# Binder variants at the ISG15 interface

The target is ubiquitin-like protein ISG15: MDWELTVKMLDGQQFLVLVNNSMTLPELKRQIAKKTKVPAFQQCLAIQSTNRELQDRLSLTQQGFGPGSVVLLLVKDCKDPFSILVTNDKGRSRCYEVRLTHTVAALKKQVCQQEGVREDVFYLSFEGRAMEDQHMLGDYDLKPQCTVFMNLRLRGG

The starting minibinder is: SYLTEDELEDAIVDAMLTHMPDDSPENVSSFQQQLYIILLDNGVSPAEADRIFRLALRAFRIARGMRGPRRFRRFYRRFRRRN

Structure prediction before any mutation:
Amino acid sequence: MDWELTVKMLDGQQFLVLVNNSMTLPELKRQIAKKTKVPAFQQCLAIQSTNRELQDRLSLTQQGFGPGSVVLLLVKDCKDPFSILVTNDKGRSRCYEVRLTHTVAALKKQVCQQEGVREDVFYLSFEGRAMEDQHMLGDYDLKPQCTVFMNLRLRGG
Amino acid sequence: SYLTEDELEDAIVDAMLTHMPDDSPENVSSFQQQLYIILLDNGVSPAEADRIFRLALRAFRIARGMRGPRRFRRFYRRFRRRN
């Protein structure tokens, strides 16, 4: 049961996204990201016919979307730099200035420079999840003063 | 919960000062997007957000050359309440 949702931007551009009645807001944002290259974390979606706050856990139809609906796409700039902590394998933390639009690979390069290690000997984790090099920091919802952990791939006992 | 009227005015001015060093199309678009995000998050309808955007842009253009955030904020508050 697929139908087309109209997505409008403030500059007058609009496009269609194929959706279904069970689709959630995060799923819609992923589809929009494929069409626009705007990462989901930069997207703010609003229904033009209502002021109601949209909820991630509800399906589009549970929130009032249906055939003929129009959603407004707003793009957060996410350009403010902020500080995070990266704790190395010895428990020492260093402060790094980042932006949500930086890649994990770019952060790893900064860590390599400060820690004197090669990029291929560690991975970064946040809240217990390994961070993938090609993802942006915003994909992990990093916040000011949060702690990211450096994990060595090969540890001696 | 929603921002108070005074907090919302301050947020509008802060967004304008941050995103509009001048009124180039790129800066106006950036300001418009961030302004709409702030307003919709605070229960303002899209139609009212558009009205506020147009008023803020007018205020910016009238006050061009005004230096200092405090002077601009005072000007904007009087201008918005008159209009």
């Amino acid at each position: 049961m697929d139908w087309e949702l109209t997505v409008k931007m403030l500059d007058g551009q609009q496009f269609l996204v194929l959706v279904n009645n069970s689709m959630t807001l995060p799923e819609l944002k992923r589809q929009i990201a494929k069409k626009t290259k705007v990462p989901a974390f930069q997207q703010c979606l609003a229904i033009q016919s209502t002021n109601r706050e949209l909820q991630d856990r509800l399906s589009l139809t549970q929130q009032g979307f249906g055939p003929g609906s129009v959603v407004l796409l707003l793009v957060k700039d996410c350009k403010d730099p902020f500080s995070i902590l990266v704790t190395n394998d010895k428990g020492r933390s260093r402060c790094y200035e980042v932006r949500l639009t930086h890649t994990v690979a770019a952060l790893k390069k900064q860590v390599c420079q400060q820690e004197g290690v090669r990029e291929d000997v560690f991975y970064l984790s946040f809240e217990g999840r390994a961070m993938e090099d090609q993802h942006m920091l915003g994909d992990y919802d990093l916040k000011p003063q949060c702690t990211v952990f450096m994990n060595l791939r090969l540890r001696g006992g | 919960s929603y921002l108070t009227e005074d907090e919302l005015e301050d947020a509008i001015v802060d967004a304008m000062l941050t995103h509009m060093p001048d009124d180039s199309p790129e800066n106006v678009s950036s300001f418009q997007q961030q302004l709409y995000i702030i307003l919709l998050d605070n229960g303002v309808s899209p139609a009212e957000a558009d009205r506020i955007f147009r008023l803020a842009l007018r205020a910016f253009r009238i006050a061009r050359g005004m230096r200092g955030p405090r002077r601009f904020r005072r000007f904007y508050r009087r201008f918005r309440r008159r209009n």

All structures and binding outcomes here are predictions from a modeled interface, not measurements.

## Helix 2 and the start of helix 3

Q33E/Y36M alters binder helix 2 in the starting design, which serves as the reference. Q33 lies against target L10 and V75 and hydrogen-bonds to the V75 backbone, while Y36 covers target L10, L72 and L74. The variant is predicted to bind much more weakly. The model cannot place it reliably. A charge beside the target backbone or poorer coverage of the leucines could be responsible.

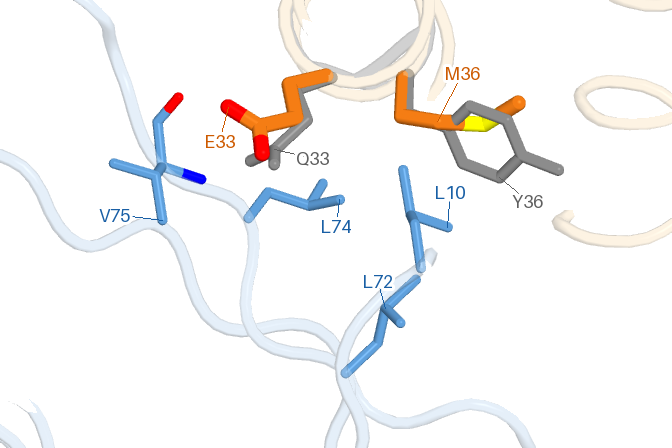
Q33E/Y36M is overlaid on the reference pose, with old side chains in gray, new ones in orange, and target L10, L72, L74 and V75 in blue. The close-ups each come from a single predicted structure, whose polar contacts are dashed; the discussion ignores those that don't recur across predictions.

Q32I/Q34Y replaces the flanking glutamines. Q32 touches target L10, and Q34 hydrogen-bonds to the target V75 backbone and rests against D77. The pair is predicted to be strongly deleterious, with no dependable bound structure. Losing the Q34 amide may cost a hydrogen bond, and the β-branched isoleucine may fit poorly.

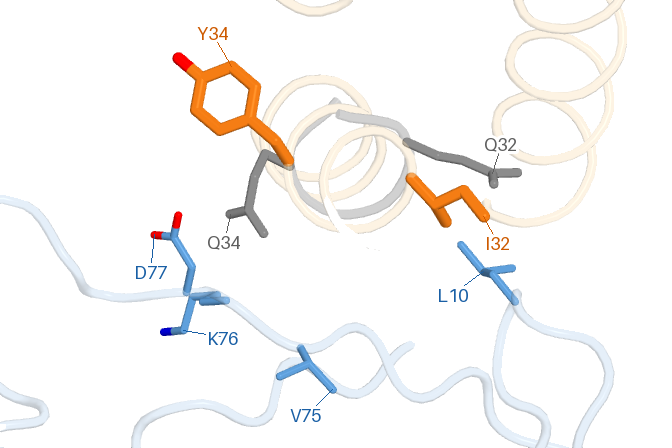
Q32I/Q34Y is shown with target L10, V75, K76 and D77.

Q34R/P46Y changes the same hydrogen-bonding glutamine along with P46, which begins binder helix 3 and contacts target Q48. This variant is less likely to bind, by the model. Its placement is uncertain, but arginine plausibly fails to reproduce the glutamine's bond geometry.

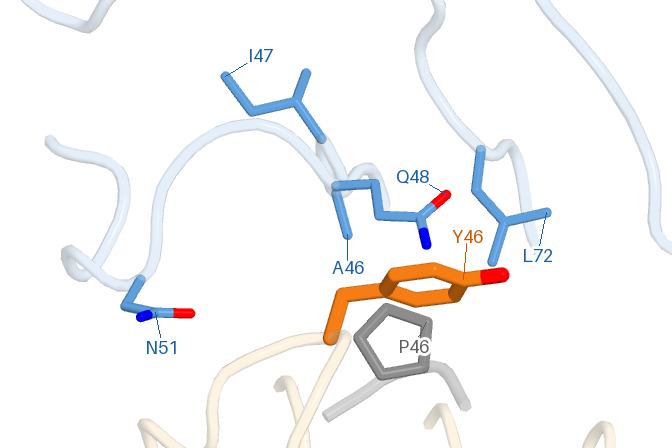
P46Y is shown with target A46, I47, Q48, N51 and L72.

## The rim of the interface

D41R/F60Y edits binder helices 2 and 3 at positions that make no consistent contact with the target. Predicted binding is much weaker, and no reliable complex emerges. The contacts do not explain this result.

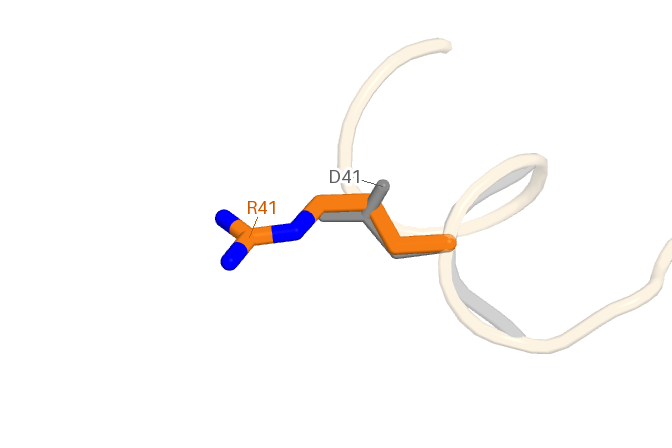
D41R is overlaid on the reference pose, with no target residue near enough to draw.

L40V/S45A alters two glancing contacts: L40 in helix 2 grazes target A46 and L74, and S45 in the following loop grazes target N51. The model makes this variant far less likely to bind and leaves its position unresolved. Valine's shorter reach and lower helix propensity may matter, as may the loss of a serine that could cap helix 3.

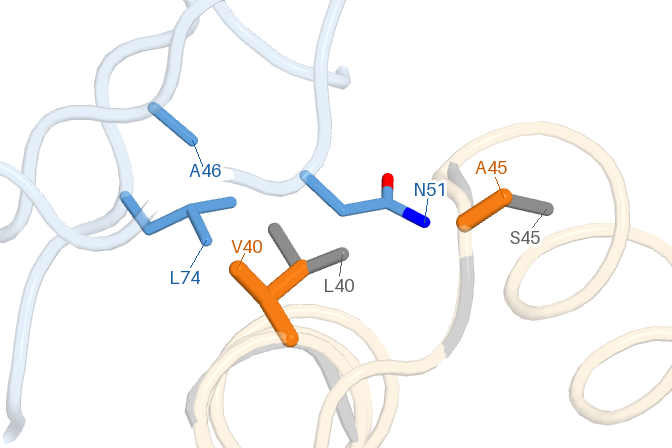
L40V/S45A is overlaid on the reference pose beside target A46, N51 and L74.

## The target's leucine patch and V75 backbone

Q34H/P46S replaces the binder glutamine bonded to target V75 and the proline next to target Q48. The combination is predicted to be deleterious. Its contacts cannot be assigned with confidence, though histidine may be too rigid to keep the backbone bond.

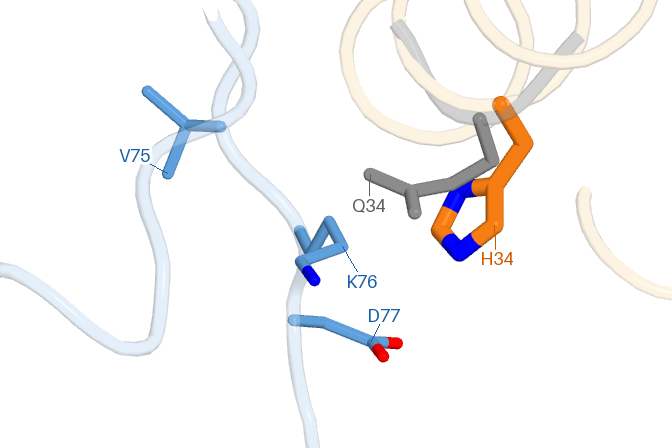
Q34H is shown with target V75, K76 and D77.

Q34W/Y36L changes that glutamine together with the tyrosine covering target L10, L72 and L74. The variant is predicted to bind far more weakly and has no well-defined binding mode. Tryptophan may crowd the target backbone, while leucine may not match the shape of the flat tyrosine ring.

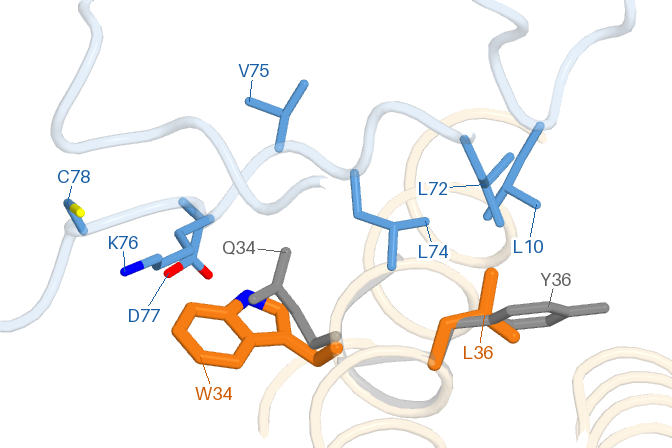
Q34W/Y36L is overlaid on the reference pose near target L10, L72 and L74 through C78.

Y36A/P46A substitutes alanine at the binder's contacts with the target leucines and Q48. It is predicted to be neutral, and the reference is retained. Binder A36 touches only target L74, and binder A46 brushes target Q48 and N51. Binder L40 now settles against target A46 and N51, while binder D41 approaches the similarly charged target E53. The added packing may offset the lost ring, which appears dispensable in this setting.

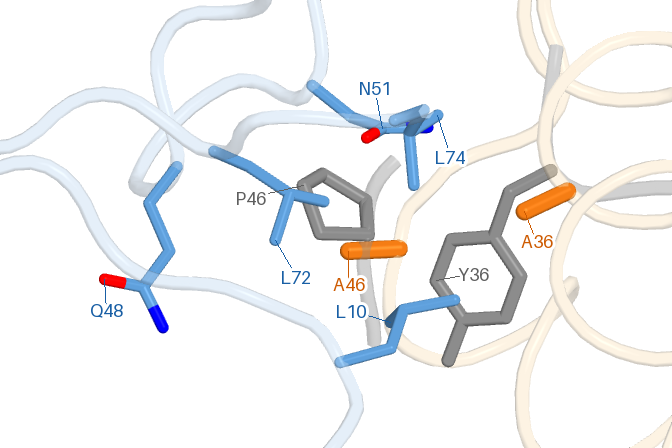
Y36A/P46A is shown with target L10, Q48, N51, L72 and L74.

Q34H/I37F combines the histidine edit beside target V75 with a change at I37, a helix 2 residue nestled among target C44, L74 and K76. Binding is much less likely, by the model, which finds no convincing arrangement. The drop exceeds that of Q34H/P46S, suggesting that phenylalanine is too bulky here, although the two variants also differ at position 46.

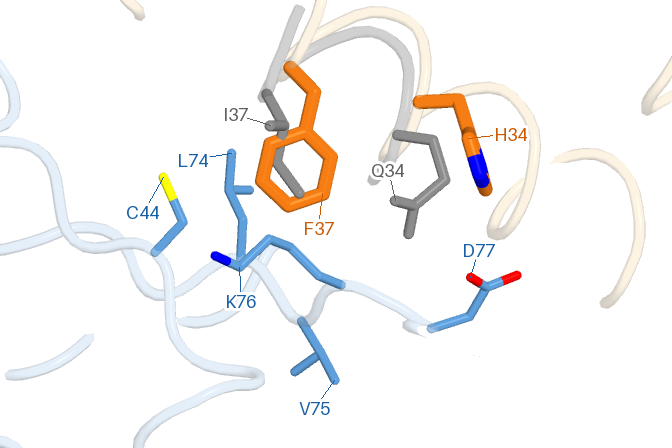
Q34H/I37F is shown with target C44, L74, V75, K76 and D77.

Q32R/L39G changes two helix 2 residues: Q32, which touches target L10, and L39, which has no lasting target contact. Predicted binding is about the same, and neither edit is kept. R32 stays against target L10 and adds a hydrogen bond to its backbone, G39 remains out of contact, and binder L40 closes onto target A46. These gains may balance the cost of a flexible glycine within a helix.

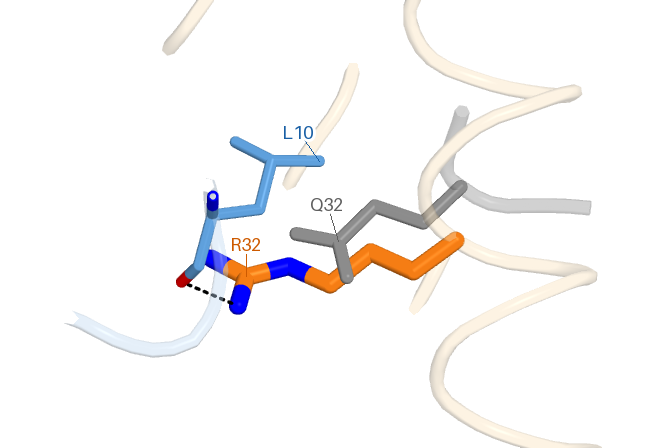
Q32R is shown with target L10.

## The edge near target N51 and E53

D41R/S45T edits binder D41, which has no stable partner on the target, and the loop serine that grazes target N51. The variant is predicted to bind more tightly and becomes the reference. R41 forms a salt bridge with target E53, although it also lies near the positive K76. T45 still only grazes target N51, but binder L40 packs against target A46 and N51, and the binder V44 backbone hydrogen-bonds to N51. The salt bridge is a likely contributor, yet D41R is not tested alone. Its presence in D41R/F60Y suggests that F60Y was costly there, or that the arginine's effect depends on context.

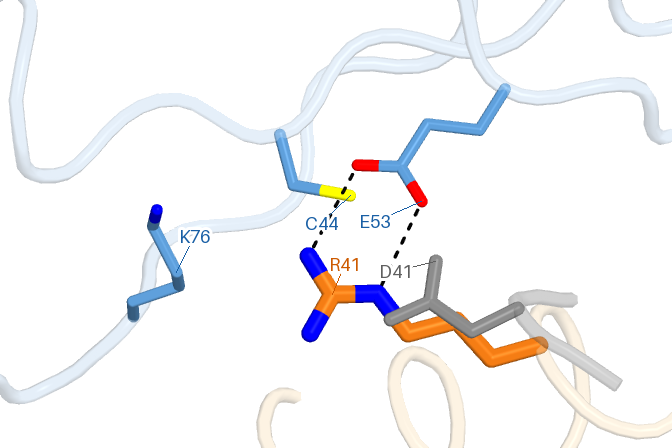
D41R is shown with target C44, E53 and K76.

## Helix 2 beside target L10

Q32I/Y36L replaces binder Q32, against target L10, and Y36, which in this reference contacts target L10 and L74. The edits are predicted to be strongly deleterious, leaving no trustworthy complex. Each also occurs in an earlier, heavily penalized pair, so hydrophobicity alone seems insufficient at these leucines.

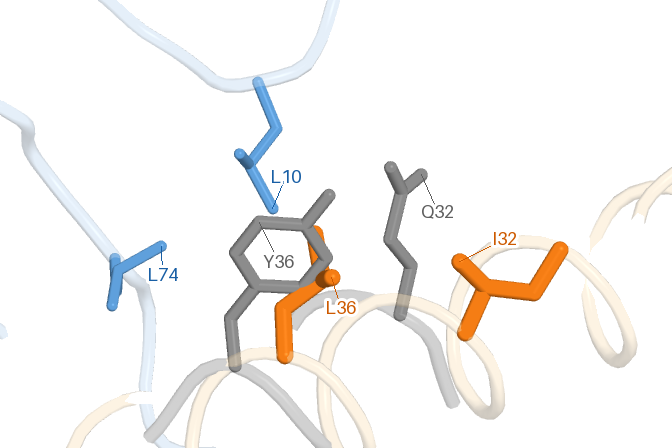
Q32I/Y36L is overlaid on the reference pose beside target L10 and L74.

Q32W/Q33F puts aromatic rings in place of the glutamine touching target L10 and its neighbor, which contacts target V75 and bonds to its backbone. Much weaker binding is predicted, and the binder's orientation is undetermined. The phenylalanine side chain cannot supply that hydrogen bond, and two adjacent large rings may be hard to accommodate.

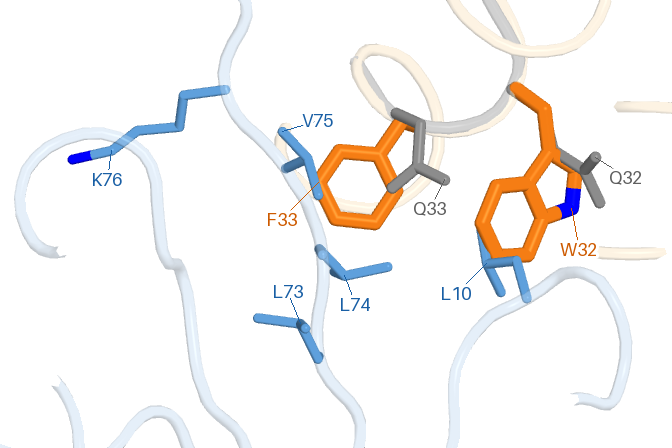
Q32W/Q33F is overlaid on the reference pose near target L10, L73, L74, V75 and K76.

Q33N/T45S shortens the amide side chain bonded to target V75 and restores serine at the loop position grazing target N51. The pair is predicted to be beneficial and is carried forward with R41 as the reference. N33 keeps the backbone hydrogen bond but no longer packs against V75, and S45 makes the same light contact as threonine. The shorter amide may give a better bond geometry, or serine may suit the loop, but the contacts show no clear gain.

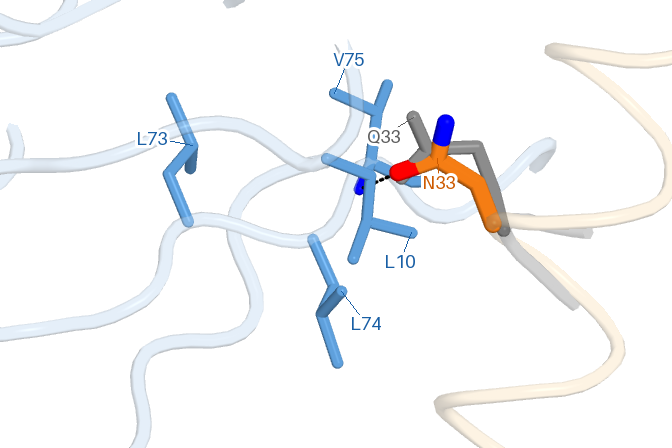
Q33N is shown with target L10, L73, L74 and V75.

## Helix 2 and its neighboring helices

H19R/L40Q alters H19 in binder helix 1, which touches and hydrogen-bonds to target D77, and L40, now lying against target A46, N51 and E53. By the model, this variant is far less likely to bind, and its contacts are uncertain. Glutamine may be too polar for the leucine's site, or arginine may fail to reproduce the histidine's fit despite a charge that complements D77.

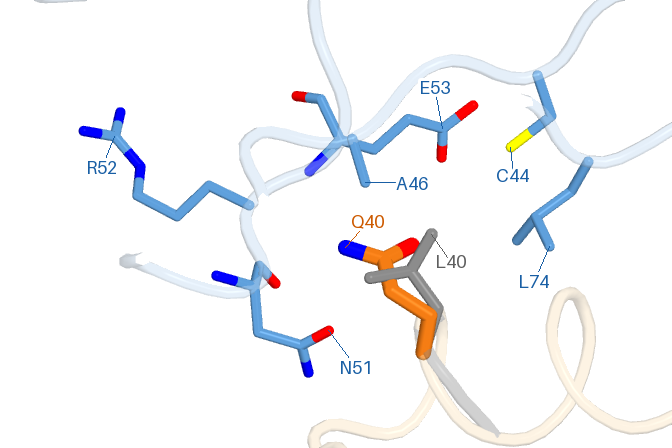
L40Q is overlaid on the reference pose near target C44, A46, N51, R52, E53 and L74.

S29N/P46L changes a helix 2 serine with no persistent target contact and the helix 3 proline, which now rests on target N51. Tighter binding is predicted, making this variant the reference. L46 reaches target Q48 and L72, and its backbone hydrogen-bonds to N51 as the bond from binder V44 is lost. N29 skims target L10 and D11, while binder N33 and Y36 gain contact with target L10 and L72, respectively. Leucine plausibly extends the hydrophobic surface and offers a backbone NH that proline lacks, although a contribution from N29 cannot be excluded.

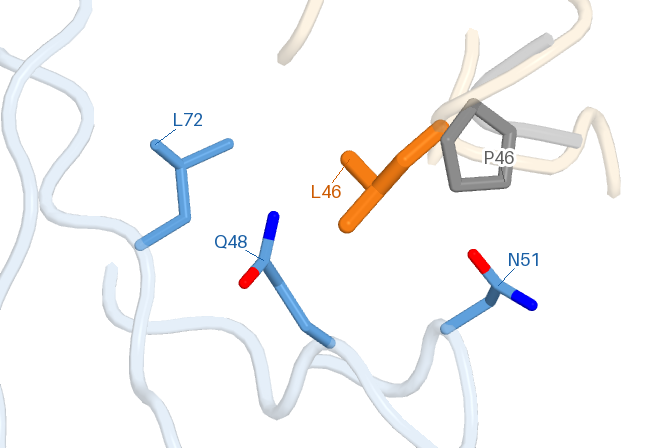
P46L is shown with target Q48, N51 and L72.

Y36I/L46E replaces the binder tyrosine spanning target L10, L72 and L74 and the leucine contacting target Q48, N51 and L72. It is predicted to be strongly deleterious, so the reference stands. No credible bound arrangement is found. Glutamate would bring a charge close to target L72, and the β-branched isoleucine may sit poorly on the leucine patch.

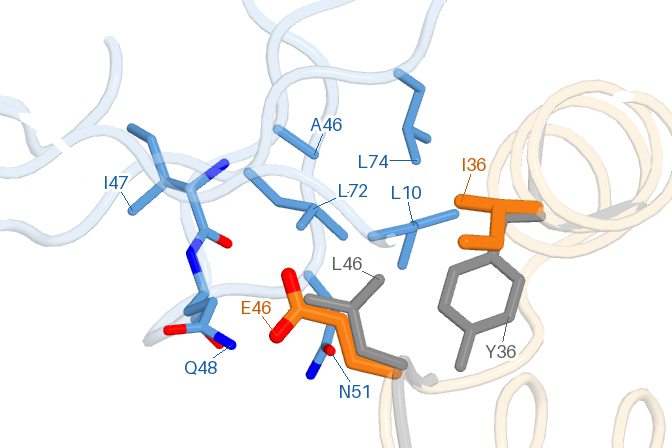
Y36I/L46E is overlaid on the reference pose near target L10, A46, I47, Q48, N51, L72 and L74.

## The interface as a whole

The best design carries S29N/Q33N/D41R/P46L. It is predicted to bind much more tightly than the starting design, and its interface is modeled with confidence.

Its sequence is: SYLTEDELEDAIVDAMLTHMPDDSPENVNSFQNQLYIILLRNGVSLAEADRIFRLALRAFRIARGMRGPRRFRRFYRRFRRRN

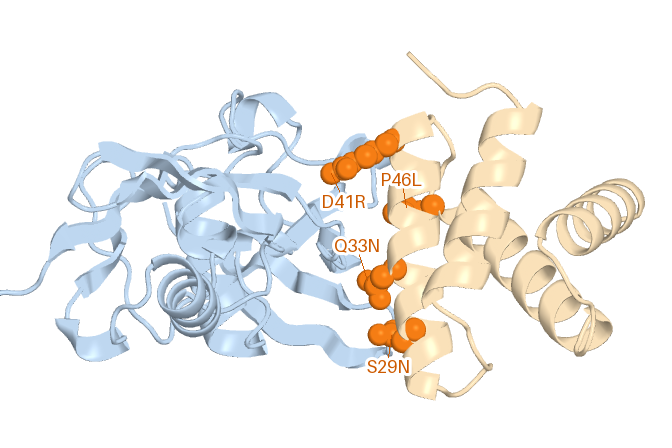
The whole complex is shown with the target in pale blue, the binder in pale orange, and side chains that differ from the start as orange spheres.

Because every variant pairs two edits, preferences at single positions remain inferences. The predictions favor a hydrophobic center on the binder: Y36 over target L10, L72 and L74, I37 against target C44, L74 and K76, L40 against target A46 and N51, and L46 reaching target Q48 and L72. Alanine at binder position 36 is tolerated alongside P46A, whereas every variant with methionine, leucine or isoleucine there is predicted to bind far more weakly.

Around this center, the predictions favor well-placed polar groups. Binder amides N33 and Q34 hydrogen-bond to the target V75 backbone, with Q34 also bonding to the backbone of D77. Binder H19 engages target D77, and a positive side chain at position 41 pairs with target E53. Beside target L10, binder position 32 accepts a long polar residue, either glutamine or arginine.

The predictions argue against giving up the amides at binder positions 33 and 34, placing isoleucine or tryptophan at 32, enlarging I37 to an aromatic ring, making L40 shorter or polar, and putting a negative charge at 46.